The starting design is a 66-residue minibinder that lays two helices, joined by a short loop, across the strands and adjoining loops of a DUF1344 domain-containing protein from Sinorhizobium. All structures here are predicted, and every outcome is inferred from them rather than measured.

Target sequence: MSTFVKSTVLAVFIGFGAGAASAATVSGTIEHVYPRHHTIMLNDHLFRMSTRAFDSARMRRGEAVRVTYHWRHGHRWATEIRSV

Starting binder: SSSSSAALIAELQREMERLFSEMEATERELREAEGQSEAANRAIENAFEARFLEILRKLEEARQQQ

Backbone model:
């Protein structure tokens, strides 16, 4: 079992940030939906979102979507999810 | 179709929930450590995703044994 030491990681990487994250858009088929965590998996990546956005999107496994996201505190934070 | 497959699936699902909890704790630490590089943050998330994908692979195998 791998163990991740979070405090050590933070100390090693402090100070390398570039700038504000840019928004990106990707399309794919929803592979998994994790309602308790307001999270979906699409193209083998996790996308987090607000509770309001998650509940409003009513996403289902197998649905084709376009996701707009930016990096926020180590997560792909989705701000828009649209059916395609 | 054995109860041992169901027990394995349940344990893998609990492992996935523990991984979500670890991700949330890491997010709080990254939020507090202003100046953390974007590249380092992305690498941390990619490592979590790799662990997530491995659990999903094991779940698929266990479910096919039911």
């Amino acid at each position: 079992m791998s163990t991740f030491v979070k405090s050590t990681v933070l100390a090693v990487f402090i100070g390398f940030g570039a700038g504000a994250a840019s928004a990106a858009t990707v399309s794919g088929t929803i592979e998994h939906v994790y309602p308790r965590h307001h999270t979906i998996m699409l193209n083998d990546h996790l996308f987090r979102m607000s509770t309001r956005a998650f509940d409003s999107a009513r996403m289902r496994r197998g649905e084709a979507v376009r996701v707009t996201y930016h990096w926020r505190h180590g997560h792909r934070w989705a701000t828009e999810i649209r059916s395609v | 179709s054995s109860s041992s497959s169901a027990a394995l699936i349940a344990e893998l699902q609990r492992e996935m929930e523990r991984l979500f909890s670890e991700m949330e704790a890491t997010e709080r630490e990254l939020r507090e450590a202003e100046g953390q590089s974007e590249a380092a943050n992305r690498a941390i998330e990619n490592a979590f995703e790799a662990r997530f994908l491995e659990i999903l692979r094991k779940l698929e195998e266990a479910r096919q044994q039911q």

On helix 1, binder M16 and F20 rest against target Y34, while E17 and E27 form salt bridges with target R36 and R48, respectively. On helix 2, binder F52, L53 and L56 cover a patch around target M41 and L46, and E49 engages target H45, R76 and the L46 backbone. Nearer the binder's turn, both helices meet the target's W71–H75 hairpin.

The first variant, E29A in helix 1, is disfavored by the calculation. The glutamate has no stable target contact, yet with alanine the binder cannot be placed reliably. The contacts do not explain this, and the starting design remains the current lead.

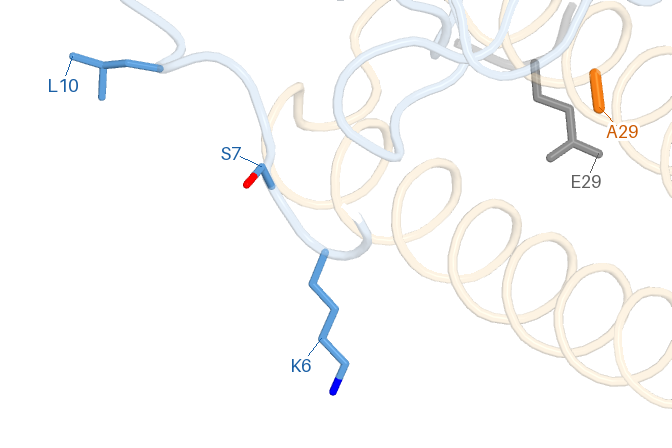
E29A with target K6, S7 and L10, showing the old side chain in gray, the new one in orange and target residues in blue. Dashes in these pictures mark polar contacts in a single prediction; only those that persist from model to model count as bonds in the text.

A40V, early in helix 2, is favored and becomes the current lead. Neither side chain holds a target contact, but the binder shifts. Its M16 reaches target H32, E24 pairs with target R48, and E38 meets target H73, while binder E17, E27 and R31 lose some packing. The benefit is presumably indirect, coming from this reseating.

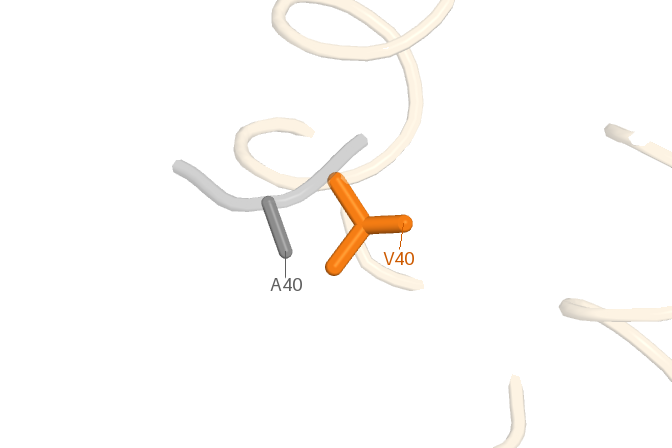
A40V, with no target residue close enough to draw.

With N46F in helix 2, the design is strongly disfavored. The asparagine only grazes target R76, and phenylalanine leaves no dependable docking arrangement. A bulky ring may be hard to accommodate beside that charged side chain.

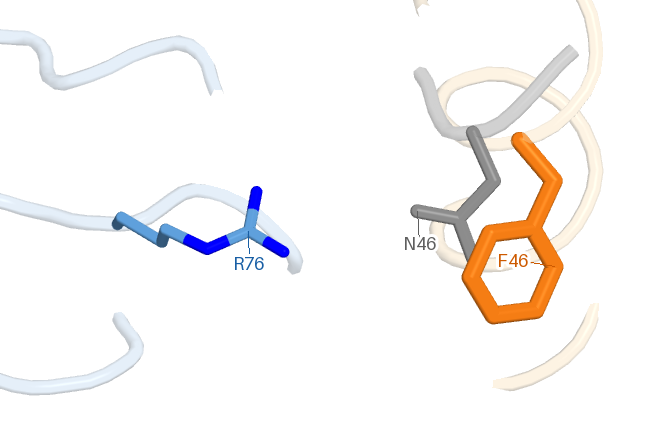
N46F beside target R76.

E38N, at the start of helix 2, is disfavored. The glutamate lies against target H73 and G74, whereas the asparagine variant has an uncertain placement. The shorter side chain may lose that packing or support the helix less well.

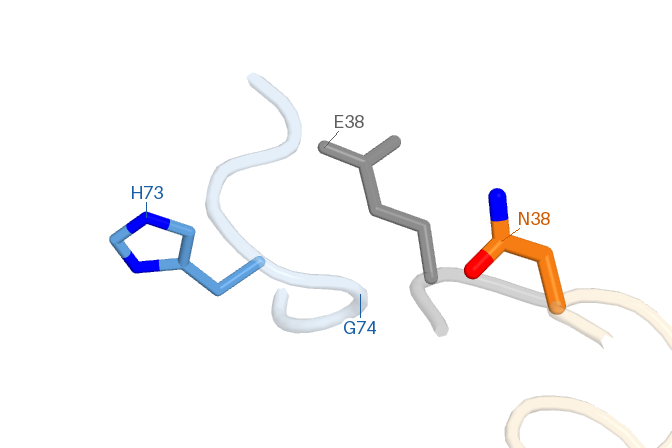
E38N with target H73 and G74.

N41G and R42K arrive together in helix 2, and the calculation favors the pair, so both carry forward. Glycine gives up the asparagine's hydrogen bond to the target H73 backbone and only brushes target G74. Lysine keeps the arginine's packing against target W71 but not G74. Elsewhere, binder E27 regains target H75, E24 loses its salt bridge, and E38 leaves target H73 and G74. Less bulk beside the hairpin may help, though neither mutation can be credited alone.

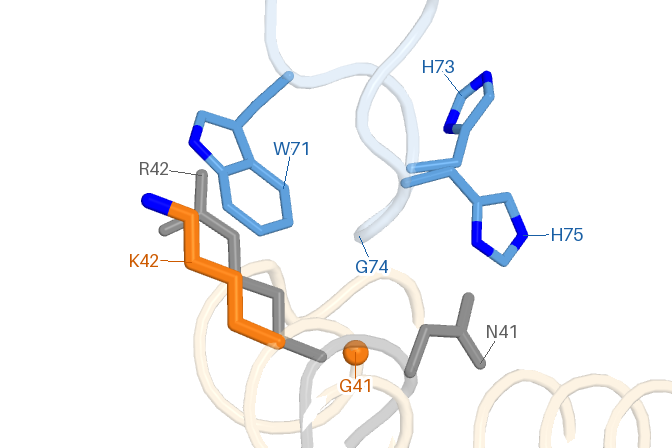
N41G and R42K with target W71, H73, G74 and H75.

Next comes E27S in helix 1, which is favored and joins the current lead. Serine surrenders the salt bridge to target R48 and keeps only a glancing contact with target H75. Lost contacts alone do not explain a gain, but a small side chain may fit better against the hairpin.

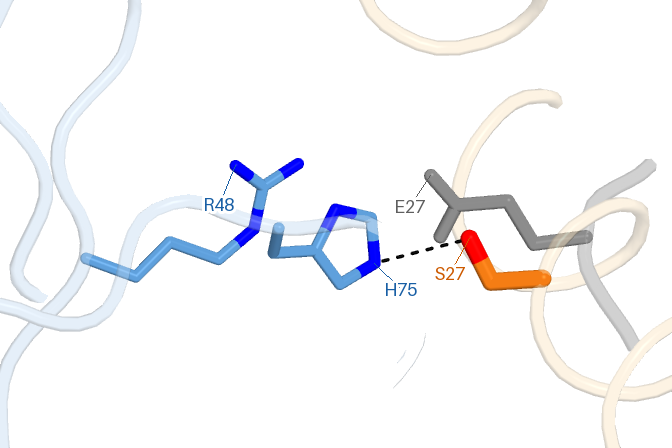
E27S with target R48 and H75.

For M16N in helix 1, the calculation is strongly unfavorable. Methionine lies against the rings of target H32 and Y34, and with asparagine no convincing complex emerges. A short, polar amide is probably a poor substitute for a flexible hydrophobic chain on this aromatic surface.

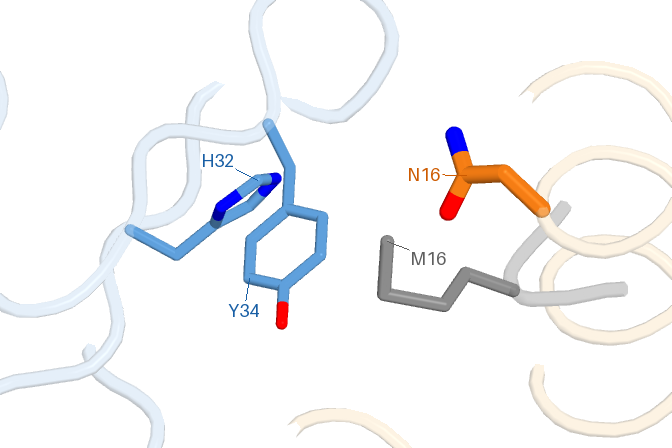
M16N with target H32 and Y34.

N46E makes essentially no difference and is not kept. Like the asparagine, the glutamate only skims target R76, so the opposite charges do not produce a salt bridge in the model.

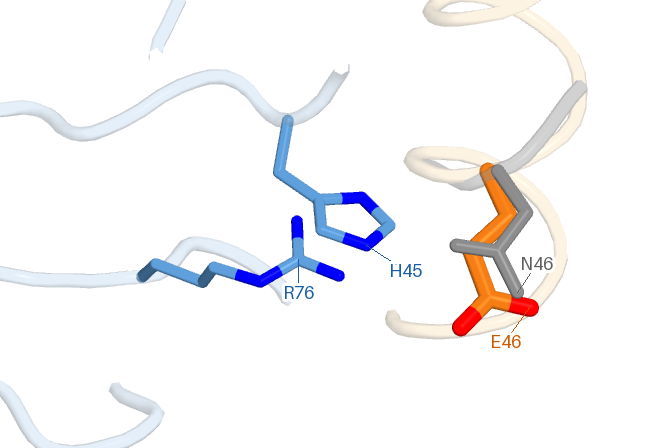
N46E with target H45 and R76.

E45G, in helix 2, is favored by the calculation and carried forward. The glutamate forms a salt bridge with target R48, hydrogen-bonds to target H75 and packs against target W71 and H75. Glycine makes only faint contact with target W71 and G74. Helix 1, however, gains: its M23 meets target H75, L30 meets target H73, and S27 hydrogen-bonds to that histidine's backbone. Binder M16 loses target H32, and binder R63 no longer sits near the like charge of target R61. Removing the side chain plausibly lets the hairpin settle against helix 1, outweighing glycine's usual cost to a helix.

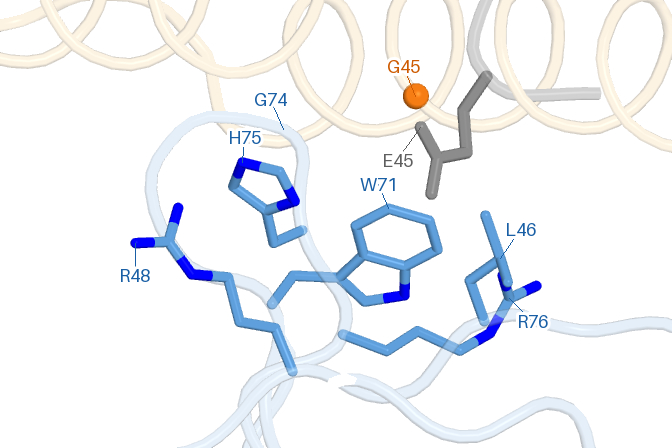
E45G with target L46, R48, W71, G74, H75 and R76.

E38A comes out disfavored. By now the glutamate has just a fleeting contact with target W71, and alanine has no persistent partner. So small a loss hardly explains the result, although both replacements tried here fare worse than glutamate.

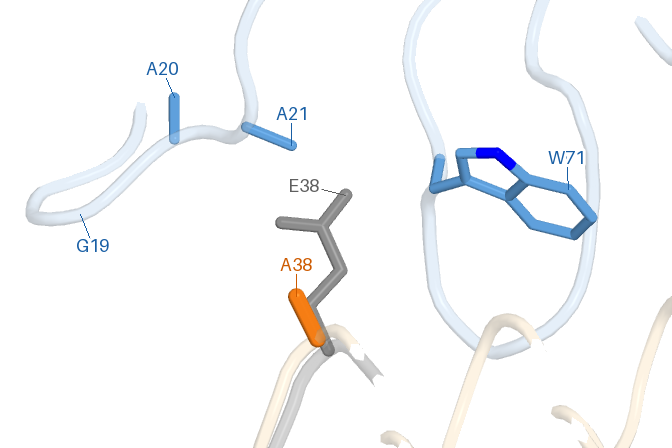
E38A with target G19, A20, A21 and W71.

At the neighboring position, A39E leaves the calculation indifferent, and the current lead stands. Neither residue engages the target consistently, so the added charge apparently has little to act on.

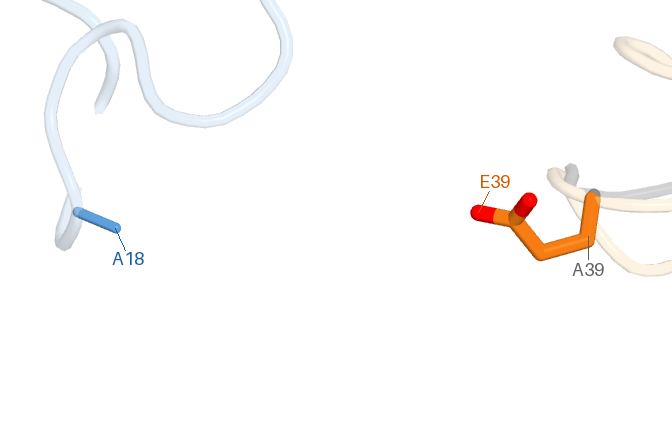
A39E with target A18.

E24D in helix 1 is neutral and is not adopted. In the current lead, binder E24 again pairs with target R48, and aspartate preserves that salt bridge despite its shorter reach. Binder S27 gains packing against target H75, while binder N46 loses a hydrogen bond to target R76. Either acid seems to serve.

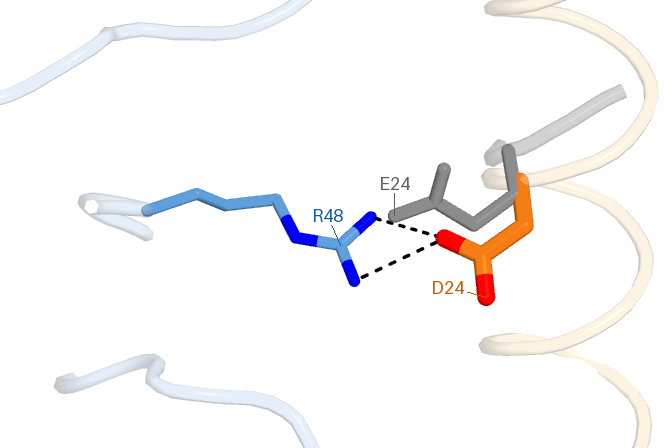
E24D with target R48.

In the loop between the helices, S37V is heavily disfavored. Serine has no lasting target contact, yet valine leaves the binding mode unresolved. The contacts offer no explanation; perhaps a β-branched residue disturbs the turn that aligns the helices.

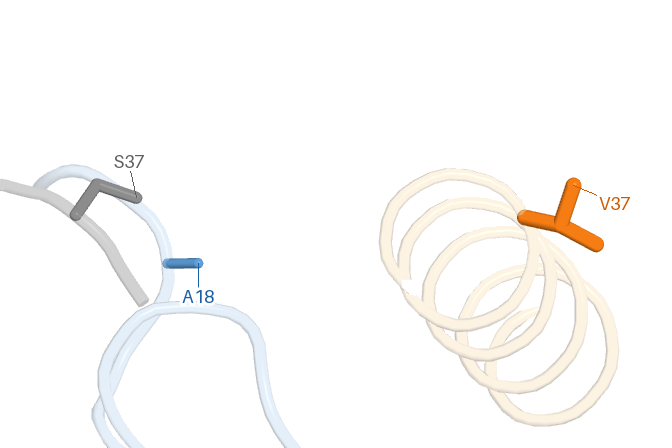
S37V with target A18.

N46E returns, now in the design carrying E45G, and again changes the outcome little, so asparagine stays. This time the mutation trades a hydrogen bond to target R76 for packing against target W71, and binder S27 adds packing against target H73. These changes appear to balance.

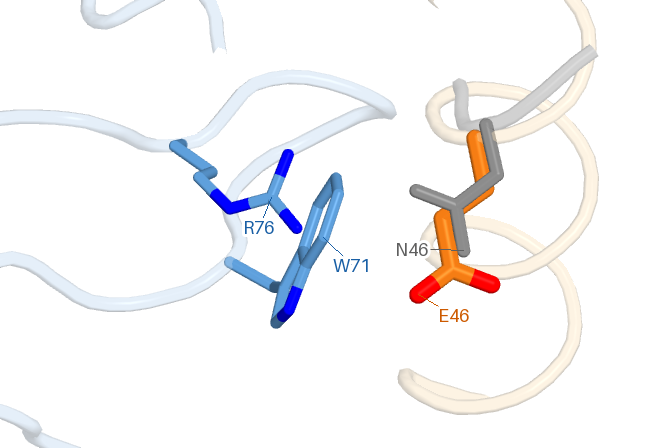
N46E with target W71 and R76.

E54P, in helix 2, is neither favored nor disfavored and is left behind. Neither residue has a regular target partner. Binder M23, S27 and F48 gain contacts with target G74, H73 and L46, respectively, while binder F20 loses packing against target T39 and binder E49 against target L46. Proline usually strains a helix, so this computed tolerance deserves caution.

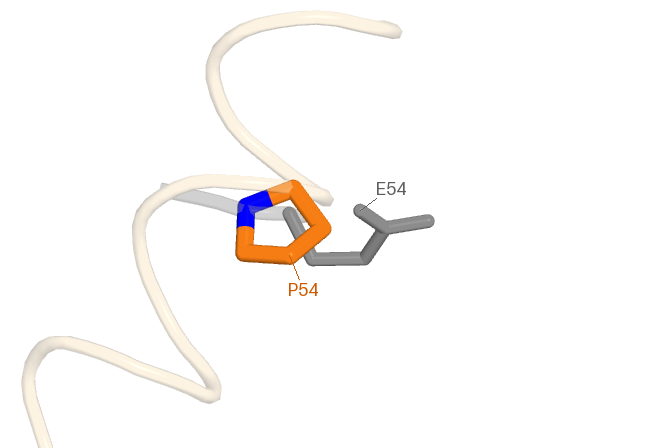
E54P, with no target residue near enough to show.

S27H is disfavored by the calculation. Histidine stacks up contacts with target H75, both packing and hydrogen bonding, but sacrifices serine's bond to the target H73 backbone. Binder M23 also loses target H75, and binder N46 loses its bond to target R76. Together with E27S, this suggests that a small side chain suits the position better than a larger one, even one with good contacts of its own.

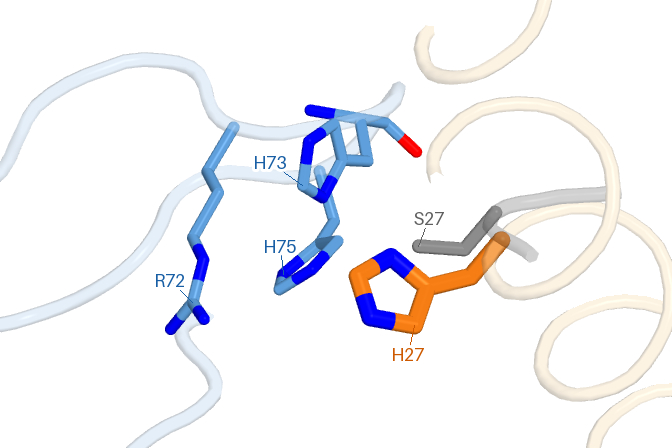
S27H with target R72, H73 and H75.

The best design overall is the one reached with E45G, carrying E27S, A40V, N41G, R42K and E45G. It is strongly favored over the start, and its interface is predicted with confidence.

Final binder: SSSSSAALIAELQREMERLFSEMEATSRELREAEGQSEAVGKAIGNAFEARFLEILRKLEEARQQQ

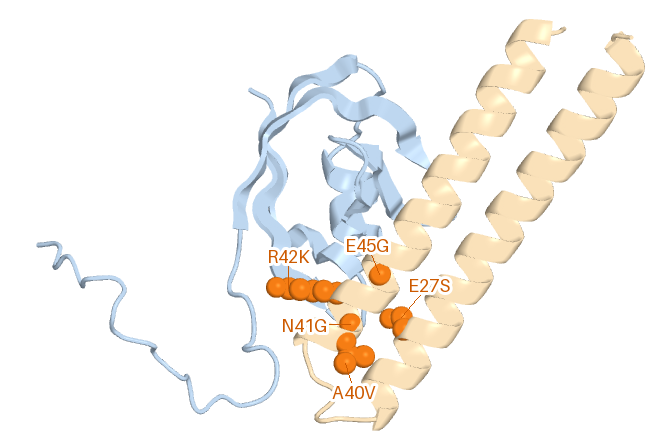
The whole final complex, with the target in pale blue, the binder in pale orange and side chains that differ from the start as orange spheres.

Against this target, the predictions favor a hydrophobic face over the strands: binder M16 and F20 on target Y34, binder M23 and F52 on target L46, and binder L53 and L56 around target M41. Acids border that face, with binder E17, E24 and E49 pairing with target R36, R48 and R76, respectively. Of these binder positions, only 16 and 24 are varied, the first rejecting asparagine and the second accepting either acid. The others are supported by their modelled contacts alone.

Beside the target's W71–H75 hairpin, the predictions favor leaving room. That means serine at binder position 27 to bond with the target H73 backbone and glycine at binder position 45, with binder L30 and R31 resting on target H73. Binder G41 and K42 are favored as a pair, the lysine lying against target W71, and binder V40 seems to help indirectly. The binder changes to avoid are a short polar residue at 16, larger side chains at 27, a bulky aromatic at 46, valine in the turn at 37, and loss of the glutamates at 29 or 38, even though those last three positions have little or no contact with the target.